The target was an OB-fold nucleic acid binding domain-containing protein from a Dehalococcoidia bacterium, possibly a single domain of it: MNSKLAQFFLVFFLGLSTGADAHHSFSANYQLDQLVEMEGRVSSFVWRNPHCFLYMEVMTDDGEQVTWMLELLNTILATNVGWTANTFSVGDVLEFSGNPARTGAKRLRTTRIYRLADGFSYDITNRGLGGPNQTIGTQGL

The starting binder was a nanobody of 115 residues: QVQLVESGGALVQPGGSLRLSCAASGFTLSGSFLRWYRQAPGKEREWVAGMSRVWGTKSYEDSVKGRFTISRDDARNTVYLQMNSLKPEDTAVYYCNVFSGDDYWGQGTQVTVSS

Backbone model:
């Protein structure tokens, strides 16, 4: 349940300017120096390779409902941290953050997800649940 | 600089009450997603309570539901956890957590429930 297995991508995704191929691929598609935070409801969760996706319904300040596409882990990494195709359900209220697409499309390289109903929390870039006394239970492994 | 400081932890007898406070400086708590966690010795940190940023909806871990209440005072830039009917199982260091651009954590406050 509280799996301590958030792995390897921790080091790689937190770096900038290093020459790793995955970092350069994200830099090409996403504004890695920008972070947006939103709250919304899950409209679907897509379990597939090369990436899982969450589709989130977000209410704008003007009262419009817009859909954001959250790029997540691939299925191998997601499985390693205990996720399944049922980890997120339609209607789940999530707080999330990510780096926005360079194109201006409503798409994020997701960095963090928190679910209100049960306190689920995960840093997809392997930041974990930070804190001065955090037991490195390492969902961020 | 952003800082969160918890206070209000104490030694209390079973059945007693405490109110924990988490004062924020360097940013405004309104519009932030607010959470309380706790960690007992030798155990993993567990979520206790949360409050959503947009709708102000509150949620609680099952073992504290009906006994604990999360709240926010925007004028004091402080989040609270009211803990009633305390049990020995509630003994832990309690942390507040705010996400606003990044995760911010306090240093924690010790709650001990013992006869």
């Amino acid at each position: 349940m509280n799996s301590k297995l958030a792995q390897f991508f921790l080091v790689f995704f937190l770096g900038l300017s290093t020459g790793a191929d995955a970092h350069h691929s994200f830099s090409a598609n996403y504004q890695l120096d920008q972070l947006v935070e939103m709250e919304g409801r899950v409209s679907s969760f897509v379990w597939r390779n090369p990436h899982c996706f969450l589709y989130m319904e977000v209410m704008t300040d003007d009262g419009e409902q817009v859909t954001w596409m959250l790029e997540l882990l691939n299925t191998i990494l997601a499985t390693n941290v205990g996720w399944t195709a049922n980890t997120f359900s339609v209607g789940d209220v999530l707080e999330f953050s990510g780096n926005p697409a360079r194109t201006g499309a409503k798409r994020l390289r997701t960095t963090r997800i928190y679910r209100l109903a049960d306190g689920f929390s995960y840093d997809i870039t392997n930041r974990g649940l930070g804190g001065p006394n955090q037991t490195i239970g390492t969902q961020g492994l | 600089q952003v800082q969160l400081v918890e206070s209000g932890g104490a030694l209390v007898q079973p059945g007693g009450s405490l109110r924990l406070s988490c004062a924020a400086s360097g940013f405004t708590l309104s519009g932030s997603f607010l959470r309380w966690y706790r960690q007992a010795p030798g155990k993993e940190r567990e979520w206790v309570a949360g409050m959503s940023r947009v709708w102000g909806t509150k949620s609680y871990e099952d073992s504290v539901k009906g006994r604990f209440t999360i709240s926010r005072d925007d004028a004091r830039n402080t989040v609270y956890l009211q803990m009633n009917s305390l049990k020995p199982e509630d003994t832990a260091v309690y942390y507040c957590n705010v996400f606003s651009g990044d995760d911010y954590w306090g240093q924690g406050t010790q709650v001990t429930v013992s006869s």

The site lay mostly on target strands, where acidic E37, E39 and E95 sat alongside V93, Y114 and basic R112, and it extended onto the loop carrying L116. Residues are numbered sequentially along each chain, not by an antibody scheme. Every structure and binding effect described here was predicted by computation, and none was measured.

In the starting binder, F33 of CDR1 rested against target E95, Y114 and L116, and framework W47 hydrogen-bonded to target Y114. CDR2 made backbone hydrogen bonds to target E39 through R53 and V54, while its S59 bonded to the backbone of target L116 and A117. CDR3 reached target E37 and formed salt bridges with target R112 and R127. Each candidate was made from the incumbent, the best design up to that point.

The first candidate, R35P in CDR1, was predicted to perform far worse against the target than the starting design. The arginine had lain against target Y114, whereas the proline variant could not be placed reliably. Proline lacks both a long side chain and a backbone NH, so it may have cost the contact and disturbed the binder's own strand as well.

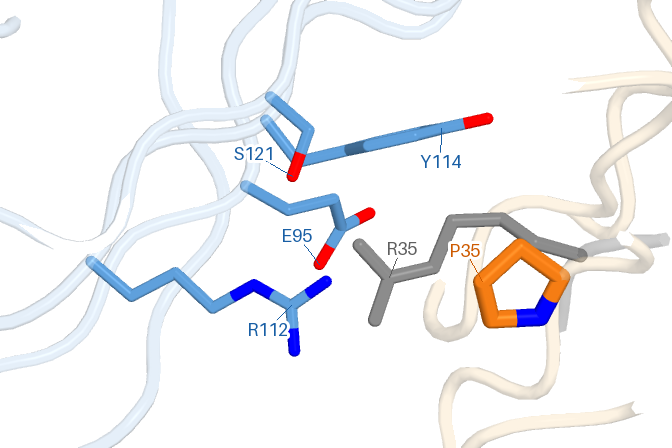
R35P is shown with the old side chain in gray, the new one in orange, and target E95, R112, Y114 and S121 in blue. Here and below, any dashes link polar atoms that lie close in one sampled model; a bond that most other predictions lack is treated as absent in the text.

With W55M in CDR2 and F99Y in CDR3, predicted affinity diminished. Binder W55 had covered target E39 and V93, and binder F99 had met target E37, S97 and R112. No dependable model of the new complex emerged. Losing the broad indole or adding a hydroxyl could each have hurt, and the pair did not separate them.

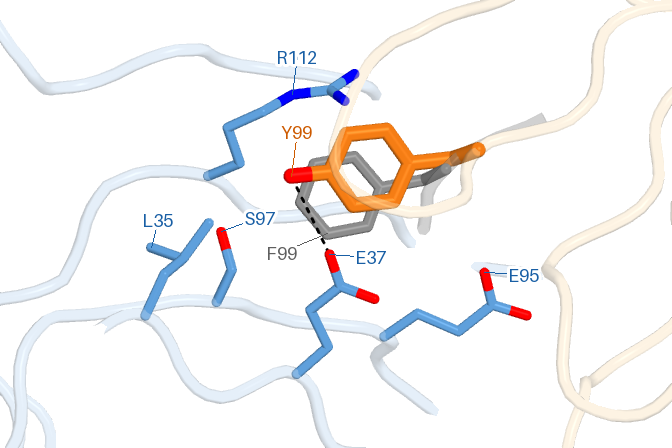
F99Y is shown among target L35, E37, E95, S97 and R112.

The computed effect of F33H in CDR1 with T57S in CDR2 was strongly detrimental. Both original residues had touched target L116, with the phenylalanine also reaching target E95 and Y114, and the variant's placement was uncertain. A smaller, more polar ring plausibly suited the leucine and tyrosine less well, although neither edit was tested alone.

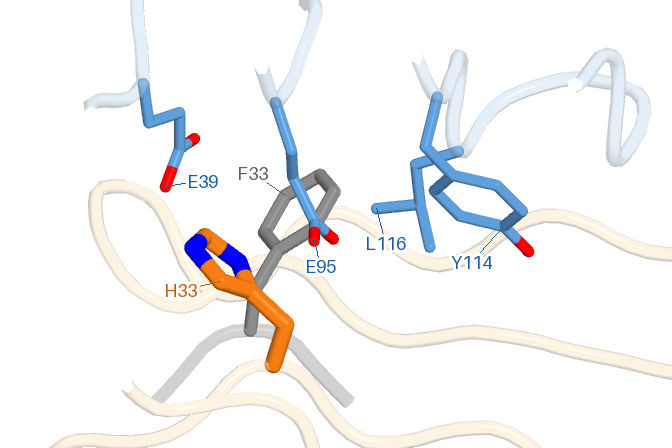
F33H is shown beside target E39, E95, Y114 and L116.

Carrying F99L and G101P in CDR3, the binder was expected to attach much less firmly. Binder F99 had leaned on target E37, S97 and R112, and G101 had made a backbone hydrogen bond to that same E37. The variant had no trustworthy pose. Leucine removed a flat ring and proline restricted the backbone, either of which might have unsettled the loop.

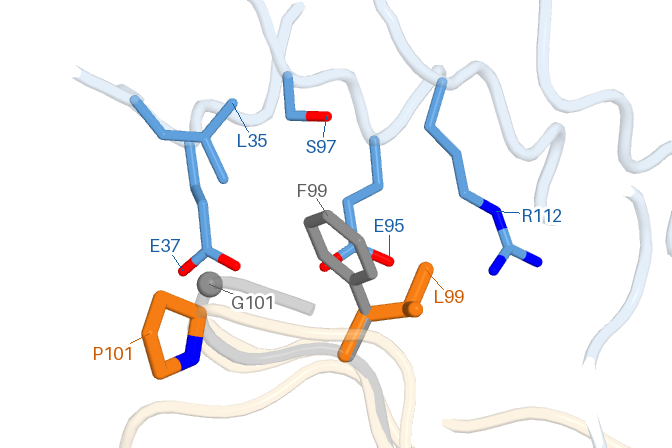
F99L and G101P are laid onto the earlier design's pose, near target E37, S97 and R112.

For T57A in CDR2, predicted affinity increased, and this candidate became the incumbent. Threonine had sat against target L116, which alanine only grazed, while binder F33 gained contact with target E39. Trimming a branched side chain may have let the neighbouring surface settle more favorably, so a smaller local contact need not mean a poorer interface.

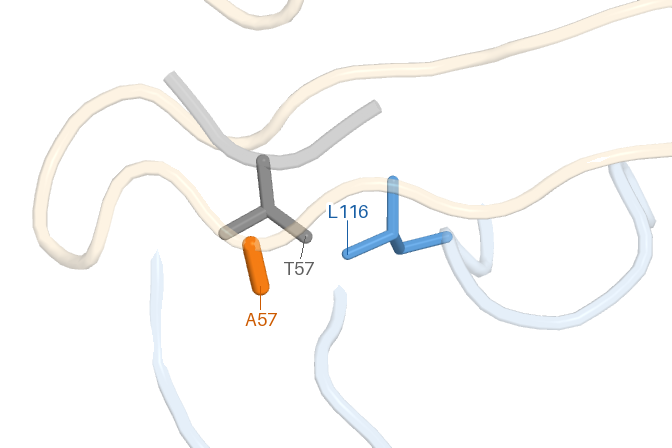
T57A is shown next to target L116.

Against the target, D103E in CDR3 was predicted to do worse than the new incumbent. Aspartate had formed a salt bridge with target R112, but glutamate only brushed target R112 and L129. A salt bridge that the incumbent made between binder R35 and target E95 also disappeared. Since the charge was unchanged, the extra methylene probably spoiled the geometry.

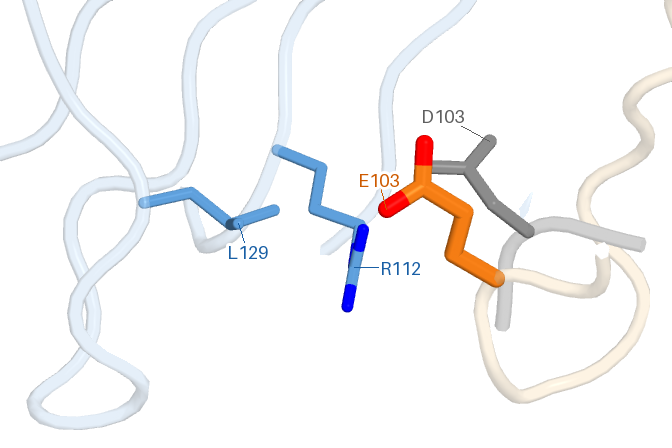
D103E is shown with target R112 and L129.

Under R35K in CDR1 and S100N in CDR3, modelled affinity fell sharply. Binder R35 had paired with target E95 and rested on target Y114, whereas binder S100 had scarcely reached target E37. The new contacts could not be established. Lysine keeps the charge but lacks the flat guanidinium group, a plausible cause of the loss, though S100N could have contributed.

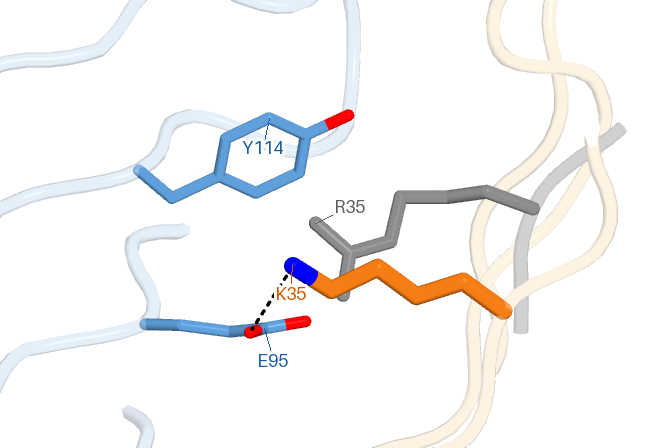
R35K is shown beside target E95 and Y114.

The predicted effect of S32R in CDR1 with R53S in CDR2 was beneficial, and both edits joined T57A in the incumbent. Binder S32 had only skimmed target E95, while R32 formed a salt bridge with target E37. Position 53 kept its backbone hydrogen bond to target E39, and binder F33 gained one to target E95. In effect, a positive charge had moved to where it found an acidic partner, although the share of each edit remained unresolved.

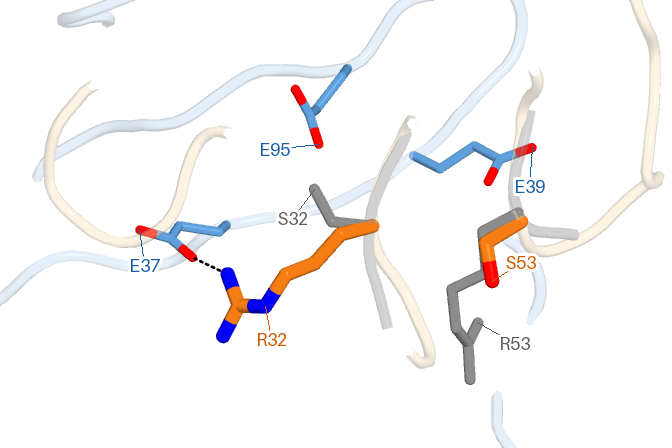
S32R and R53S are shown with target E37, E39 and E95.

With G50W and S52K in CDR2, the binder was expected to hold the target far less firmly. Binder G50 had made marginal contact with target Y114 and L116, and binder S52 had hydrogen-bonded to target E39. No convincing arrangement was found for the variant. Two large side chains in place of small ones may have crowded the interface.

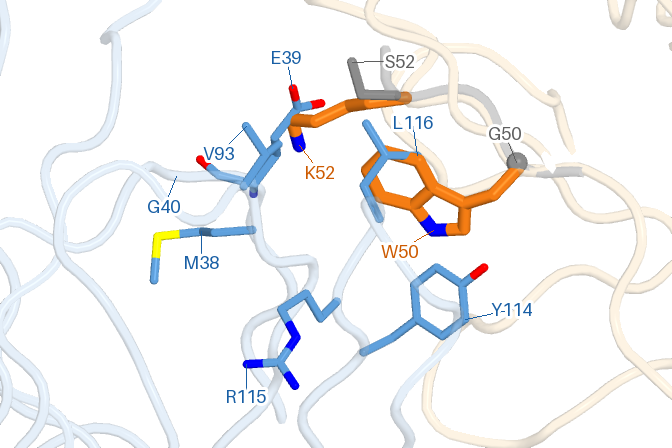
G50W and S52K are laid onto the earlier design's pose, near target E39, V93, Y114 and L116.

The computed affinity of a candidate combining R32Y and S52K decreased greatly. These edits replaced the arginine paired with target E37 and the serine bonded to target E39, and left the pose unresolved. Lysine might seem a natural partner for glutamate, but its length could have been unsuitable here. Both candidates containing it carried another edit, so its own cost was unknown.

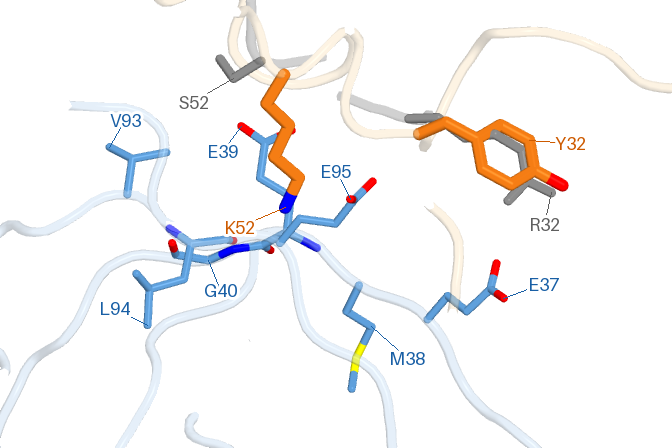
R32Y and S52K are laid onto the earlier design's pose, near target E37, E39, V93 and E95.

S52N alone was predicted to perform far worse than the incumbent. The serine's hydrogen bond to target E39 gave way to a complex that could not be modelled with confidence. Asparagine can also donate hydrogen bonds, so the position seemed to need the small size or exact reach of serine, a reading consistent with both lysine candidates.

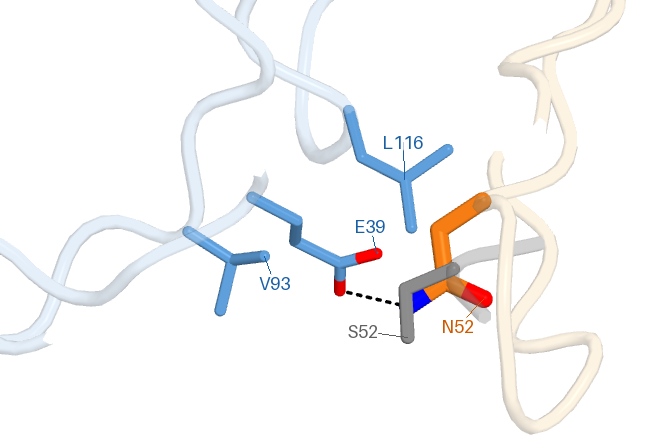
S52N is shown among target E39, V93 and L116.

After F33I and F99Y together, predicted affinity was lower than the incumbent's. Isoleucine kept contact with target E39, E95 and Y114, but lost target V93, L94 and L116 and the backbone hydrogen bond to target E95. Tyrosine met target E37 and R112 just as phenylalanine had. The contacts therefore pointed toward reduced coverage at position 33, without clearing F99Y.

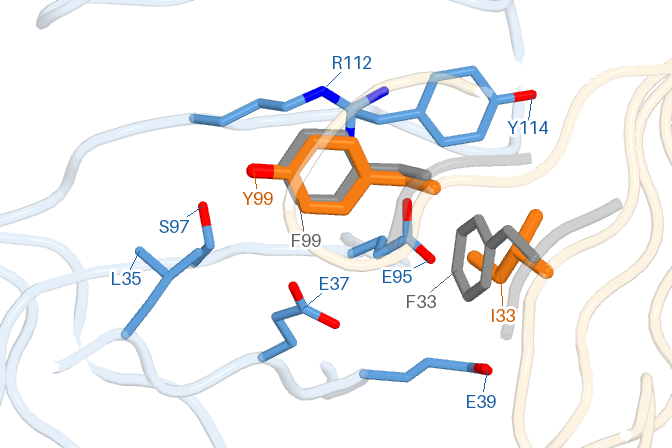
F33I and F99Y are shown with target E37, E39, E95, R112 and Y114.

The modelled effect of D103R on affinity was detrimental. The salt bridge to target R112 was replaced by two positive charges close together, and the binder shifted. Its F99 gained contact with target E95 and F96, but its R35 lost the bridge to target E95 and its G101 the bond to target E37. Taken with D103E, this suggested that both charge and length mattered.

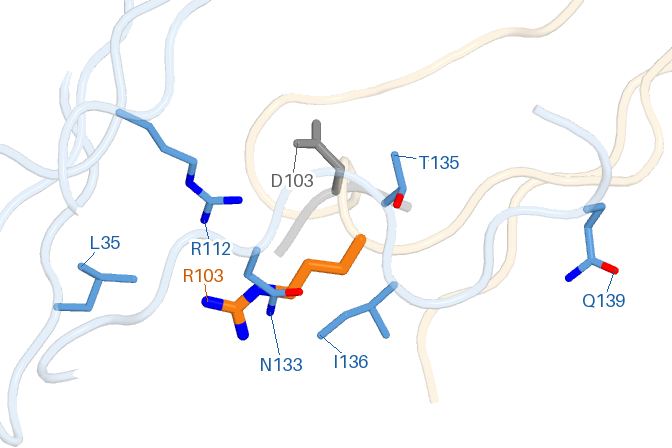
D103R is shown near target L35, R112, N133, T135, I136 and Q139.

Carrying R32I, the binder was predicted to attach less firmly. The salt bridge with target E37 was gone, and isoleucine made only glancing contact with target E95, much as the original serine had. This single edit supported the inference that a long, positive side chain was useful at this position.

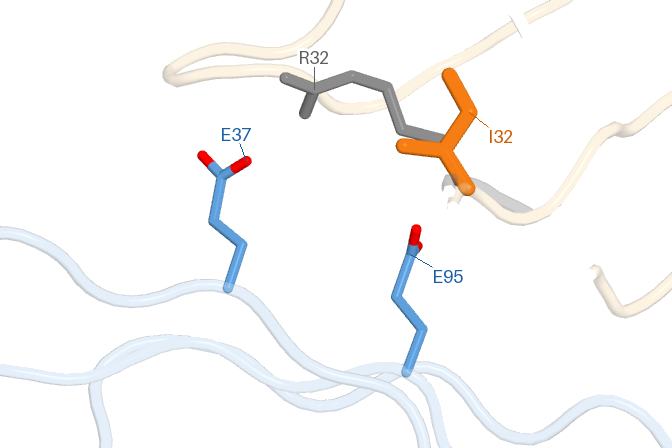
R32I is shown beside target E37 and E95.

The S53T variant's computed affinity decreased. Serine had made a backbone hydrogen bond to target E39, which threonine hardly touched. The binder moved, and its V54 also lost a backbone bond to that glutamate. Because both arginine and serine had allowed these bonds, branching next to the backbone was a likelier problem than size alone.

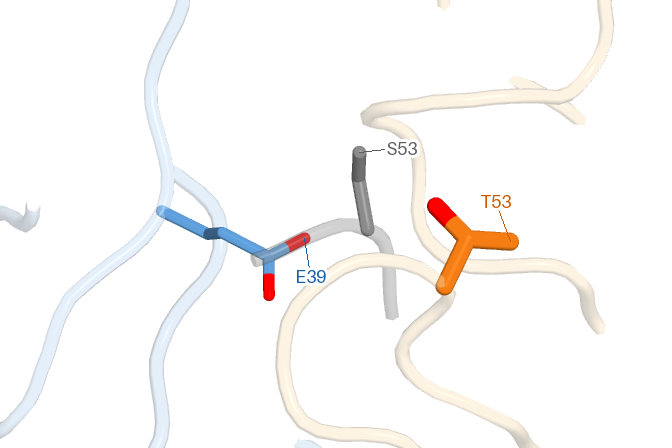
S53T is shown next to target E39.

R35Y with W55D was predicted to fare far worse against the target than the incumbent. Binder R35 had bridged to target E95 and lain against target Y114, despite the nearby positive charge of target R112. Binder W55 had spread over target E39, G40, R41 and V93. The variant could not be positioned reliably, but removing a positive charge and exchanging a broad ring for an acid both seemed ill suited to a glutamate-rich surface.

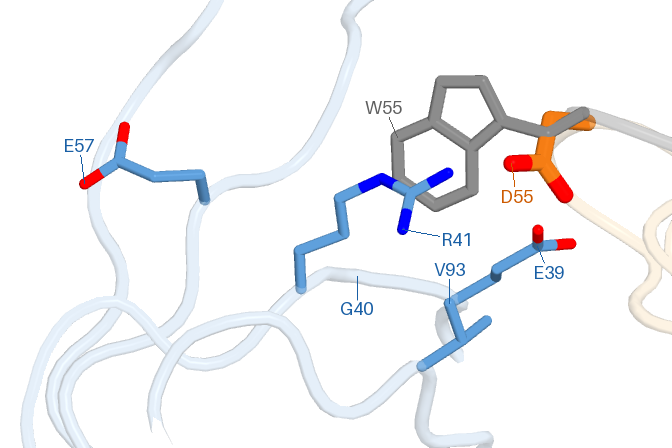
W55D is laid onto the earlier design's pose, near target E39, G40, R41, E57 and V93.

With G101S in CDR3, expected affinity diminished. Glycine's backbone hydrogen bond to target E37 was exchanged for one to target R112 as the binder changed position. Its F99 left target E37 for target E95, F96 and Y114, its F33 lost target V93, and its R35 lost the bridge to target E95. Glycine may have permitted a loop shape that kept these other contacts aligned.

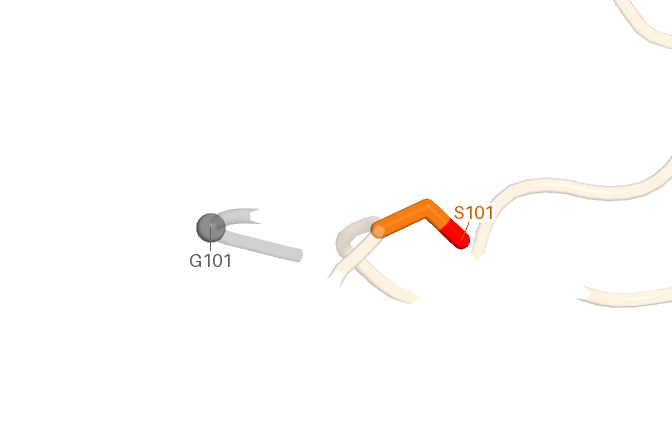
G101S is shown with the old binder laid onto the new pose and no target residue close enough to be drawn.

The best design overall carried S32R, R53S and T57A. It was predicted to be far better than the start, and its interface was modelled with moderate confidence. Its sequence was: QVQLVESGGALVQPGGSLRLSCAASGFTLSGRFLRWYRQAPGKEREWVAGMSSVWGAKSYEDSVKGRFTISRDDARNTVYLQMNSLKPEDTAVYYCNVFSGDDYWGQGTQVTVSS

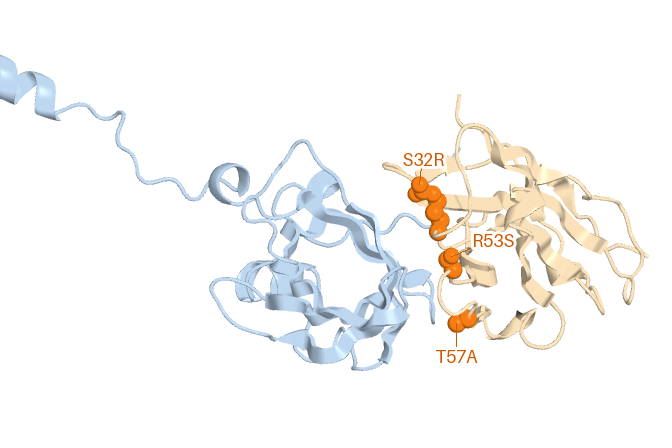
The whole final complex is shown with the target in pale blue, the binder in pale orange, and the side chains changed by S32R, R53S and T57A as orange spheres.

The predictions favored a binder that met each of the target's three central glutamates with a suitable partner. Target E37 took an arginine at binder position 32 and a backbone bond from glycine at 101. Target E95 took an arginine at 35 and a backbone bond from position 33. Target E39 took a small serine at 52 and backbone bonds from 53 and 54, with serine preferred to threonine at 53. Opposite target R112, the short acid aspartate was favored at 103.

Around these polar contacts, the preferred design kept broad aromatic side chains at binder positions 33, 55 and 99, although these were only ever edited alongside another position, and it had a small alanine at 57. Binder W47 and S59 also supplied hydrogen bonds, and framework R45 touched target L141, but none of the three was varied. The predictions argued against proline at 35, added bulk at 52, branching at 53, removing the charge at 32, replacing glycine at 101, and lengthening or reversing the charged side chain at 103. Even conservative exchanges were disfavored where a hydrogen bond or salt bridge appeared to depend on exact reach.